Fitting a nanobody to a bacterial UPF0033 domain

This site on a bacterial UPF0033 domain-containing protein posed a problem of mixed chemistry. A loop and neighbouring helices presented greasy methionine, proline, valine and tryptophan side chains alongside lysines and an aspartate. A binder had to cover the nonpolar surface without stranding the charges. All structures and binding effects here were computed, and they could be mistaken.

Target: MSDITPDLELDLRGLLCPMPMVKVSQNISSVPVGGVIRAIATDAGAMADIPAWAKSTGNELLQAEQVDSEYVFLVKRVK

Starting nanobody: QVQLQESGGGLVQAGGSLRLSCAASAAISSIDFIGWYRQAPGKERAAAAAAFFNGETFAADSVKGRFTISRDNAKNTVYLQMNSLKPEDTAVYYCAAVLDVDTNDGYWGQGTQVTVSS

Modelled complex:
């Protein structure tokens, strides 16, 4: 398991596309540059949306992992 | 409650262009997110291009440089300009919006078909 301590944790379980991606996008400015958001979602669409958003906006996806029916993301604010 | 209506789809030859429109029943200047998703046959629905309230935009790698999102606040309409179209862009295109992130309310249109022939 990664030993990364997030600056912000987001519980996005029960939210449907596009909401998990939108919540991450809205909150990424709340962490310092280099800071990390940990997000957990249950909508499978998040596995497409959040990585694509991170790549498009120049943020770093440190981890995207499925654990049972949940999807866990670590996203680092680059700028 | 926001209603979204897509239009502008159709059949176009590869290399061609189309402009999709998404008309919203509420002022789009107050919407936290609005964007375009697409679902190709046999594939999952995925974001193509989107705009956030703060003016930032997002485009999937597969459409970067070819698709441009824009909006006309006076008409409550968001546009997707699709240039240099490829057969792989064939899909049903959906408009999606989040009125207020804090309410967790999301809205979807019914979709418009885009077909790109080789």
């Amino acid at each position: 398991m990664s030993d990364i301590t997030p600056d912000l944790e987001l519980d996005l379980r029960g939210l449907l596309c596009p909401m998990p991606m939108v919540k991450v996008s809205q909150n990424i400015s709340s962490v310092p540059v280099g800071g990390v958001i940990r997000a957990i979602a249950t909508d499978a669409g998040a596995m497409a949306d959040i990585p694509a958003w991170a790549k498009s906006t120049g943020n770093e996806l440190l981890q995207a992992e499925q654990v049972d029916s949940e999807y866990v993301f670590l996203v680092k604010r680059v700028k | 409650q926001v209603q979204l209506q897509e239009s502008g789809g159709g059949l176009v030859q590869a290399g061609g262009s189309l402009r999709l429109s998404c008309a919203a029943s509420a002022a789009i200047s107050s919407i936290d997110f609005i964007g375009w998703y697409r679902q190709a046959p046999g594939k999952e629905r995925a974001a193509a291009a989107a705009a956030f309230f703060n003016g930032e935009t997002f485009a999937a790698d597969s459409v970067k440089g070819r698709f441009t999102i824009s909006r006309d606040n006076a008409k409550n309409t968001v546009y997707l300009q699709m240039n240099s179209l490829k057969p792989e862009d064939t899909a049903v295109y959906y408009c999606a919006a989040v009125l207020d992130v804090d309410t967790n309310d999301g809205y979807w249109g019914q979709g418009t078909q885009v077909t790109v022939s080789s």

Numbering runs sequentially along each chain and follows no antibody scheme. Every mutation was made in the nanobody, and each round was compared with the parent, the best design up to that point.

Round 1. Serine went in place of Asn104, a CDR3 residue that lay against the target's Leu15 and hydrogen-bonded to its Lys23. Predicted binding was essentially unchanged, and the parent stayed. Serine lost those contacts and only grazed the target's Met19, suggesting that they contributed little.

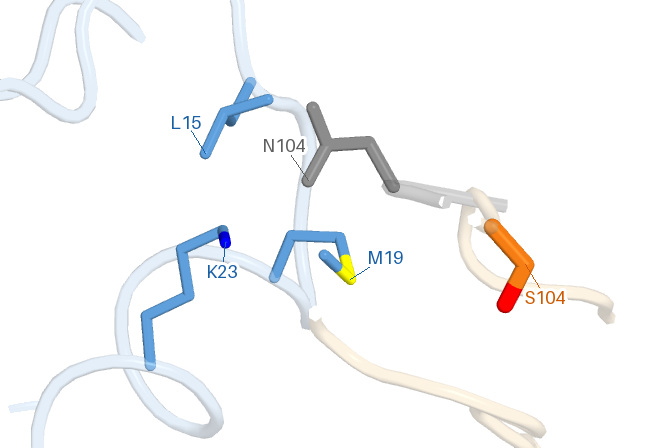
Serine in place of Asn104 near target Leu15, Met19 and Lys23, with the old side chain gray, the new one orange and target residues blue. These views use one predicted model apiece and draw its polar contacts as dashes; the text follows the consensus of the predictions, so the two can differ.

Round 2. CDR3 received valine in place of Ala96 and asparagine in place of Asp105, which had just brushed the target's Pro18 and Met19, respectively. The pair was predicted to boost binding and became the parent. Valine packed against the proline ring and Asn105 remained peripheral, while nanobody Trp108 lost its hydrogen bond to the target's Cys17 backbone. Added nonpolar contact may have helped, but so might removing a charge.

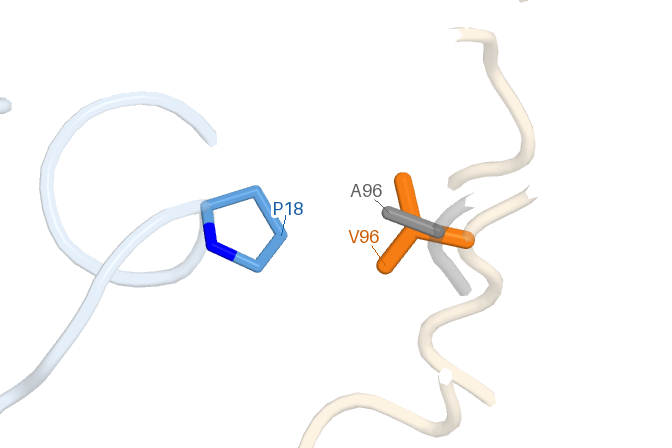
Valine in place of Ala96, beside target Pro18.

Round 3. Glutamine was put in place of Asp32, a CDR1 residue without steady target contact, and arginine in place of Val96, which rested on the target's Pro18. This was predicted to diminish binding sharply and was discarded. No reliable pose emerged. A long, charged side chain probably suited the space beside the proline poorly, though it was not tested alone.

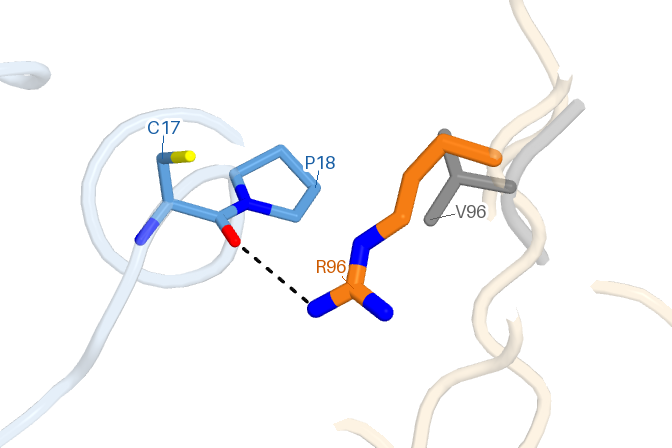
Arginine in place of Val96, with target Cys17 and Pro18.

Round 4. This variant had tyrosine in place of Phe58, isoleucine in place of Val101 and aspartate in place of Asn104. On the target, Phe58 of CDR2 had covered Ala52, Trp53 and Ser56; Val101 had met Met19, Val22, Lys23 and Gln26; and Asn104 had held Leu15 and Lys23. The combination was predicted to diminish binding and was dropped. Tyrosine traded Ala52 for Met21, isoleucine lost Met19, and aspartate let go of its partners. Nanobody Phe52 also left the target's Trp53, so scattered packing losses may have outweighed a new hydrogen bond from Asp102 to the target's Gln26.

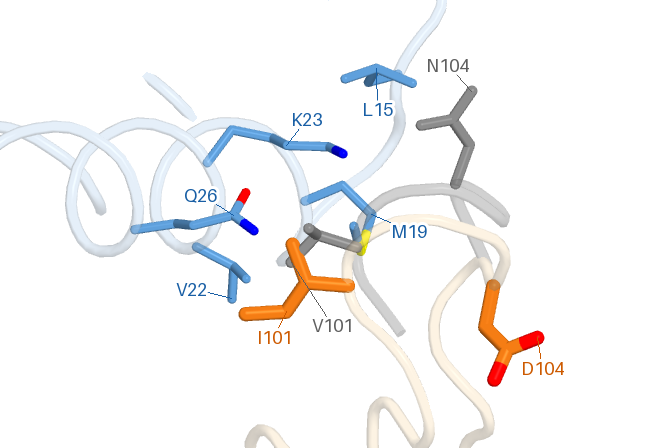
Isoleucine in place of Val101 and aspartate in place of Asn104, with target Leu15, Met19, Val22, Lys23 and Gln26.

Round 5. CDR2 took methionine in place of Phe52, which touched the target's Ser25 and Trp53, and leucine in place of Glu56, which touched its Thr57. Predicted binding hardly moved, so the parent was retained. Neither new residue made steady contact, but nanobody Phe53 settled onto the target's Val22 and Ser25, perhaps compensating.

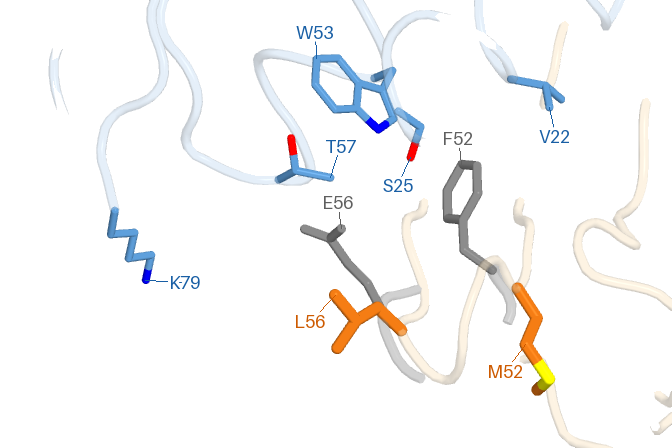
Methionine in place of Phe52 and leucine in place of Glu56, with target Val22, Ser25, Trp53, Thr57 and Lys79.

Round 6. Tyrosine in place of Phe58 came with isoleucine in place of Val98 and tyrosine in place of Asn105. Phe58 had covered the target's Ala52, Trp53 and Ser56, while Val98 packed on its Met19 and Asn105 skimmed it. The set was predicted to diminish binding and was rejected. Yet Tyr58 added the target's Met21, and Ile98 added its Pro18 and Val22. The contacts did not explain the decline.

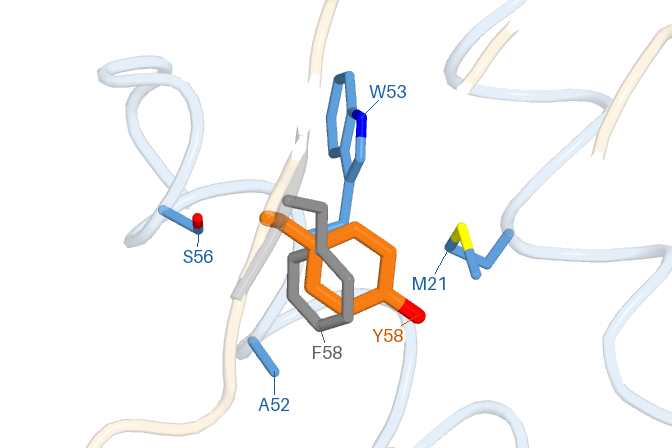
Tyrosine in place of Phe58, with target Met21, Ala52, Trp53 and Ser56.

Round 7. Aspartate went in place of Asn104, partner of the target's Leu15 and Lys23, and glutamate in place of Asn105, at the edge of its Met19. Binding was predicted to stay about level, and the parent stood. Asp104 formed a salt bridge with Lys23, but exposed ion pairs often barely repay the cost of shedding water.

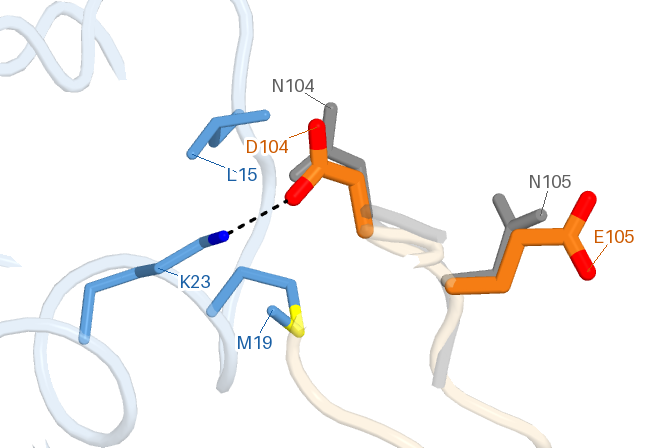
Aspartate in place of Asn104 and glutamate in place of Asn105, with target Leu15, Met19 and Lys23.

Round 8. Alanine in place of Val96, which lay on the target's Pro18, accompanied aspartate in place of Asn104, which contacted its Leu15 and Lys23. Together they were predicted to diminish binding, and neither was kept. Alanine lost the proline, and this time aspartate formed no salt bridge. Either loss could have mattered.

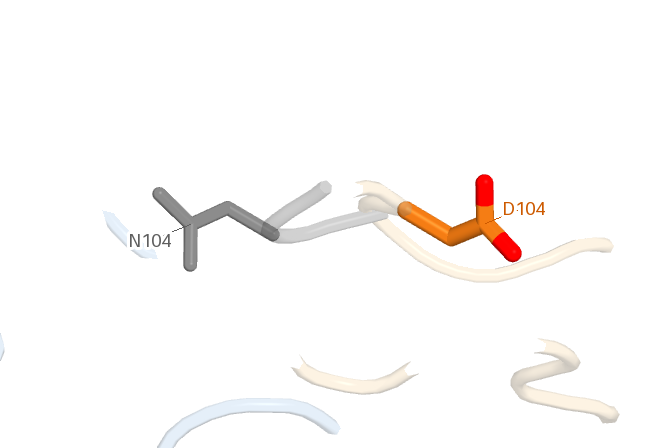
Aspartate in place of Asn104, with the old binder laid onto the new pose and no target residue close enough to draw.

Round 9. Tyrosine was tried in place of Phe52, which leaned on the target's Ser25 and Trp53, with phenylalanine in place of Asn104, again beside its Leu15 and Lys23. Predicted binding diminished, leaving the parent unchanged. Tyrosine preserved the old contacts, whereas Phe104 moved to the target's Leu16, packing there and making a backbone hydrogen bond. A less favorable CDR3 arrangement was one possible cause.

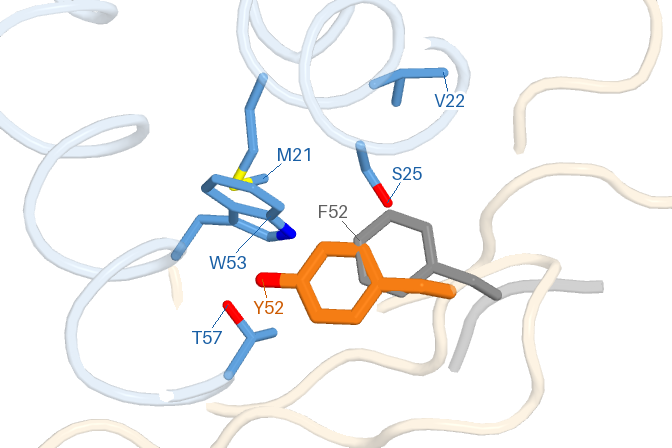
Tyrosine in place of Phe52, with target Met21, Val22, Ser25, Trp53 and Thr57.

Round 10. The mutations were tryptophan in place of Phe33, lysine in place of Phe58 and isoleucine in place of Val96. Phe33 of CDR1 had covered the target's Pro18, Met21 and Val22, Phe58 its Ala52, Trp53 and Ser56, and Val96 its Pro18. They were predicted to diminish binding severely and were abandoned. The complex could not be modelled with confidence. Crowding at the proline and charge against a nonpolar patch were both plausible causes.

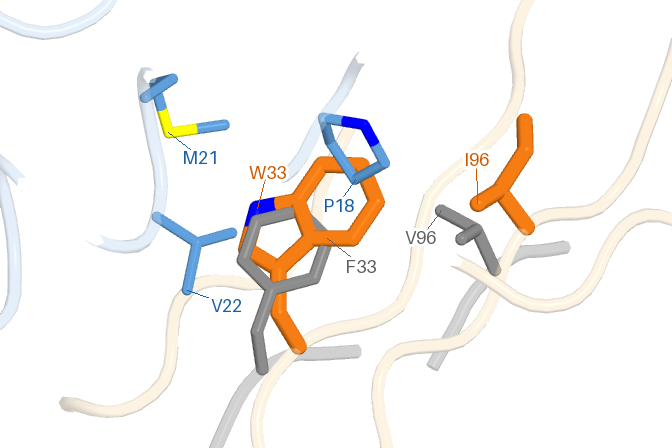
Tryptophan in place of Phe33 and isoleucine in place of Val96, with target Pro18, Met21 and Val22.

Round 11. Leucine went in place of Phe58, over the target's Ala52, Trp53 and Ser56. This single mutation was predicted to boost binding and gave the next parent. Leucine kept those contacts, and both it and nanobody Phe52 reached the target's Met21. Because larger residues had also reached Met21 from position 58, the likelier advantage was the fit of a compact, branched side chain.

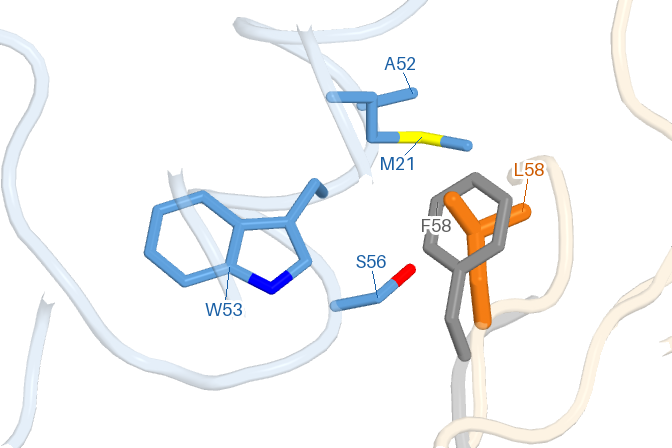
Leucine in place of Phe58, with target Met21, Ala52, Trp53 and Ser56.

Round 12. Leucine in place of Phe53, which grazed the target's Gln26, was paired with tryptophan in place of Leu58, which sat on its Met21, Ala52, Trp53 and Ser56. The pair was predicted to diminish binding greatly and was set aside. Leu53 made no steady contact, Trp58 exchanged the target's Ala52 for Thr57, and nanobody Phe52 lost Met21. The indole may have been too bulky to seat well.

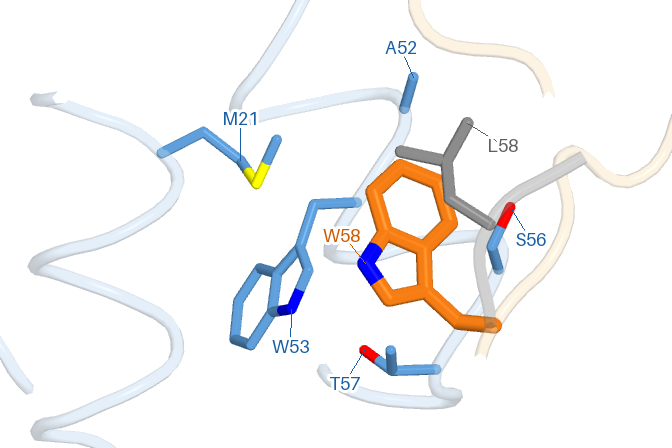
Tryptophan in place of Leu58, with target Met21, Ala52, Trp53, Ser56 and Thr57.

Round 13. Phenylalanine went in place of Ile31, glycine in place of Phe53 and glutamate in place of Asp102. Ile31 had no steady contact, and the others only brushed the target's Gln26 and Lys23, respectively. The trio was predicted to boost binding and was carried forward. Phe31 and Gly53 made no steady contact and Glu102 stayed marginal, so any explanation, such as altered loop shape, remained a guess.

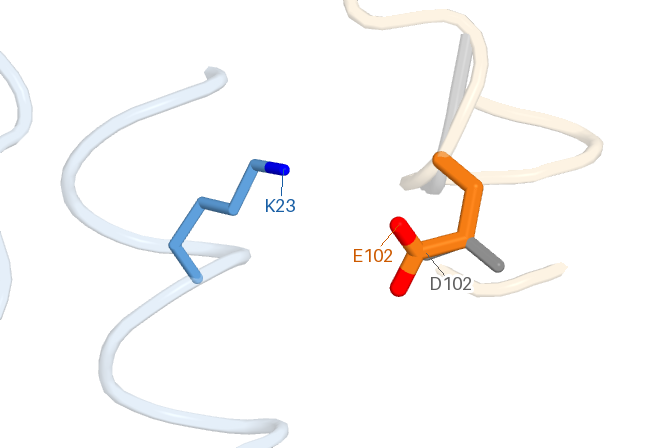
Glutamate in place of Asp102, near target Lys23.

Round 14. Tyrosine in place of Phe52, then touching the target's Met21, Ser25 and Trp53, was combined with alanine in place of Val96, on its Pro18. These were predicted to boost binding, and the variant became the parent. Tyr52 kept Ser25 and Trp53, Ala96 left the proline, and nanobody Val98 gained the target's Val22 as Val101 lost Met19. Both mutations had appeared in losing rounds, so their value apparently depended on the surrounding sequence.

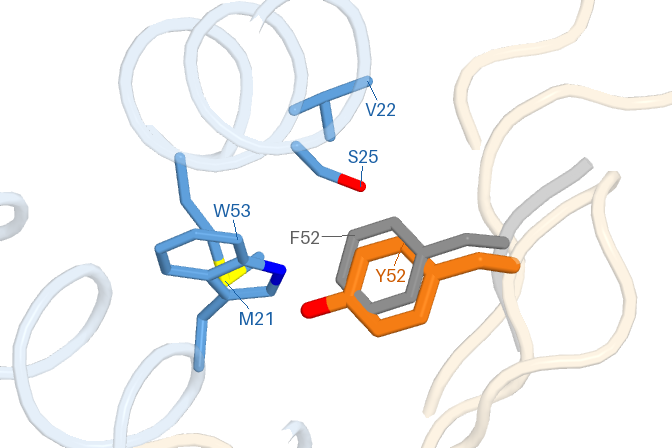
Tyrosine in place of Phe52, with target Met21, Val22, Ser25 and Trp53.

Round 15. CDR2 received tyrosine in place of Leu58, which covered the target's Ala52, Trp53 and Ser56, and glutamine in place of Ala59, whose backbone hydrogen-bonded to that serine. Predicted binding diminished steeply, and the parent remained. Tyr58 lost Trp53 and Gln59 lost the hydrogen bond. Framework residues Tyr37 and Asp61 also stopped packing on the target's Pro18 and Lys55, suggesting a wider disturbance.

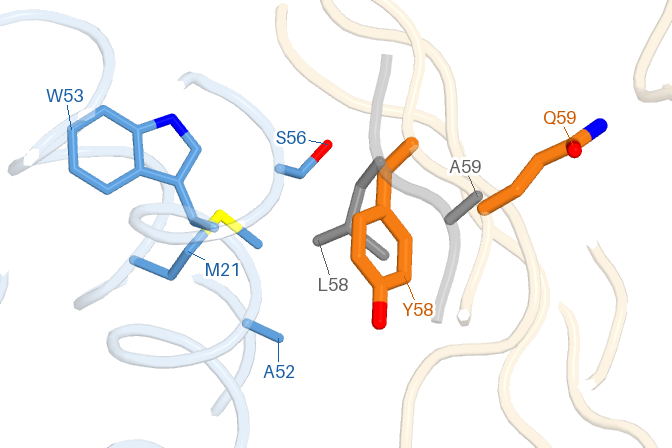
Tyrosine in place of Leu58 and glutamine in place of Ala59, with target Met21, Ala52, Trp53 and Ser56.

Round 16. Threonine went in place of Tyr52, which lay on the target's Ser25 and Trp53, and phenylalanine in place of Leu58, on its Ala52, Trp53 and Ser56. This was predicted to diminish binding markedly and was not adopted. Threonine scarcely reached Ser25, Phe58 swapped Ala52 for Met21, and nanobody Val98 lost the target's Pro18 and Val22. Shrinking one residue while enlarging the other probably spoiled the fit.

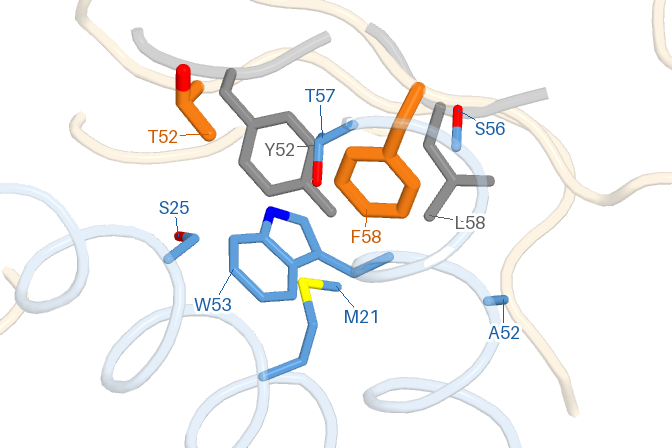
Phenylalanine in place of Leu58 and threonine in place of Tyr52, with target Met21, Ser25, Ala52, Trp53, Ser56 and Thr57.

Round 17. Lysine in place of Glu56, which touched the target's Thr57, came with phenylalanine in place of Val98, nestled against its Pro18, Met19 and Val22. A large drop in binding was predicted, and the parent was kept. No trustworthy pose was found. The ring may have crowded the proline, although the charge reversal could also have contributed.

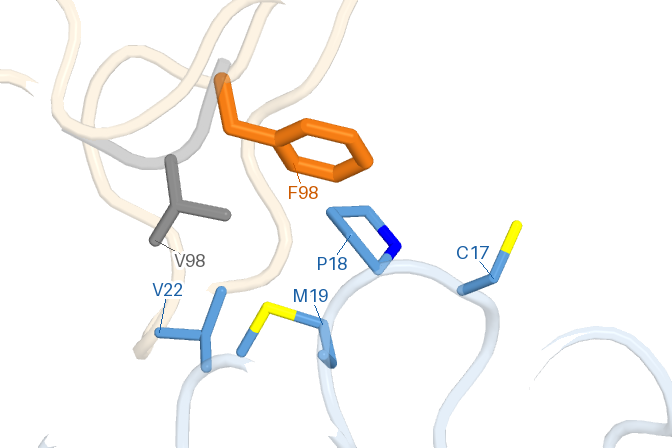
Phenylalanine in place of Val98, with target Cys17, Pro18, Met19 and Val22.

The best design came from round 14, with a confidently modelled interface and far better predicted binding than the start. It differed by Phe31, Tyr52, Gly53, Leu58, Glu102 and Asn105, position 96 having returned to alanine.

Final nanobody: QVQLQESGGGLVQAGGSLRLSCAASAAISSFDFIGWYRQAPGKERAAAAAAYGNGETLAADSVKGRFTISRDNAKNTVYLQMNSLKPEDTAVYYCAAVLDVETNNGYWGQGTQVTVSS

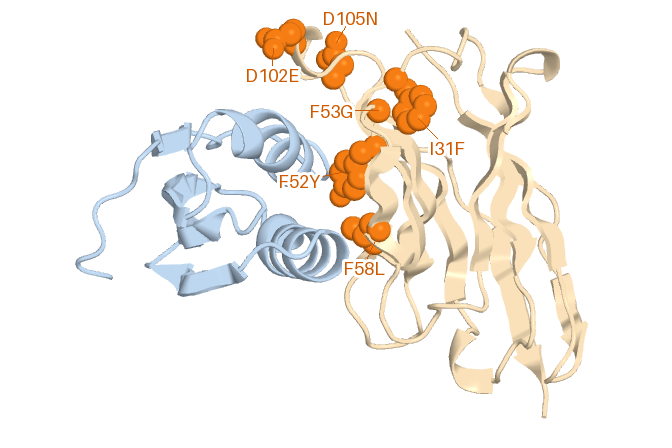
The final complex, with the target pale blue, the nanobody pale orange and side chains that differ from the start as orange spheres.

Overall, the predictions favored close nonpolar packing with modest bulk. Nanobody Phe33, Tyr37, Val98 and Trp108 surrounded the target's Pro18, and Val101 covered its Val22, Lys23 and Gln26. Against the target's Trp53, the preferred arrangement was an aromatic residue at nanobody position 52 and leucine at 58, the only gain traced to a single mutation. Polar anchors ran from Tyr37 to the target's Asp49, Asp61 to its Lys55, the Ala59 backbone to its Ser56 and Trp108 to its Cys17 backbone, though none was tested in isolation. A salt bridge to the target's Lys23 brought no evident gain. The predictions argued against rings or lysine at 58, arginine at 96 and larger side chains at 33 or 98, with the caution that most of this evidence came from combined mutations.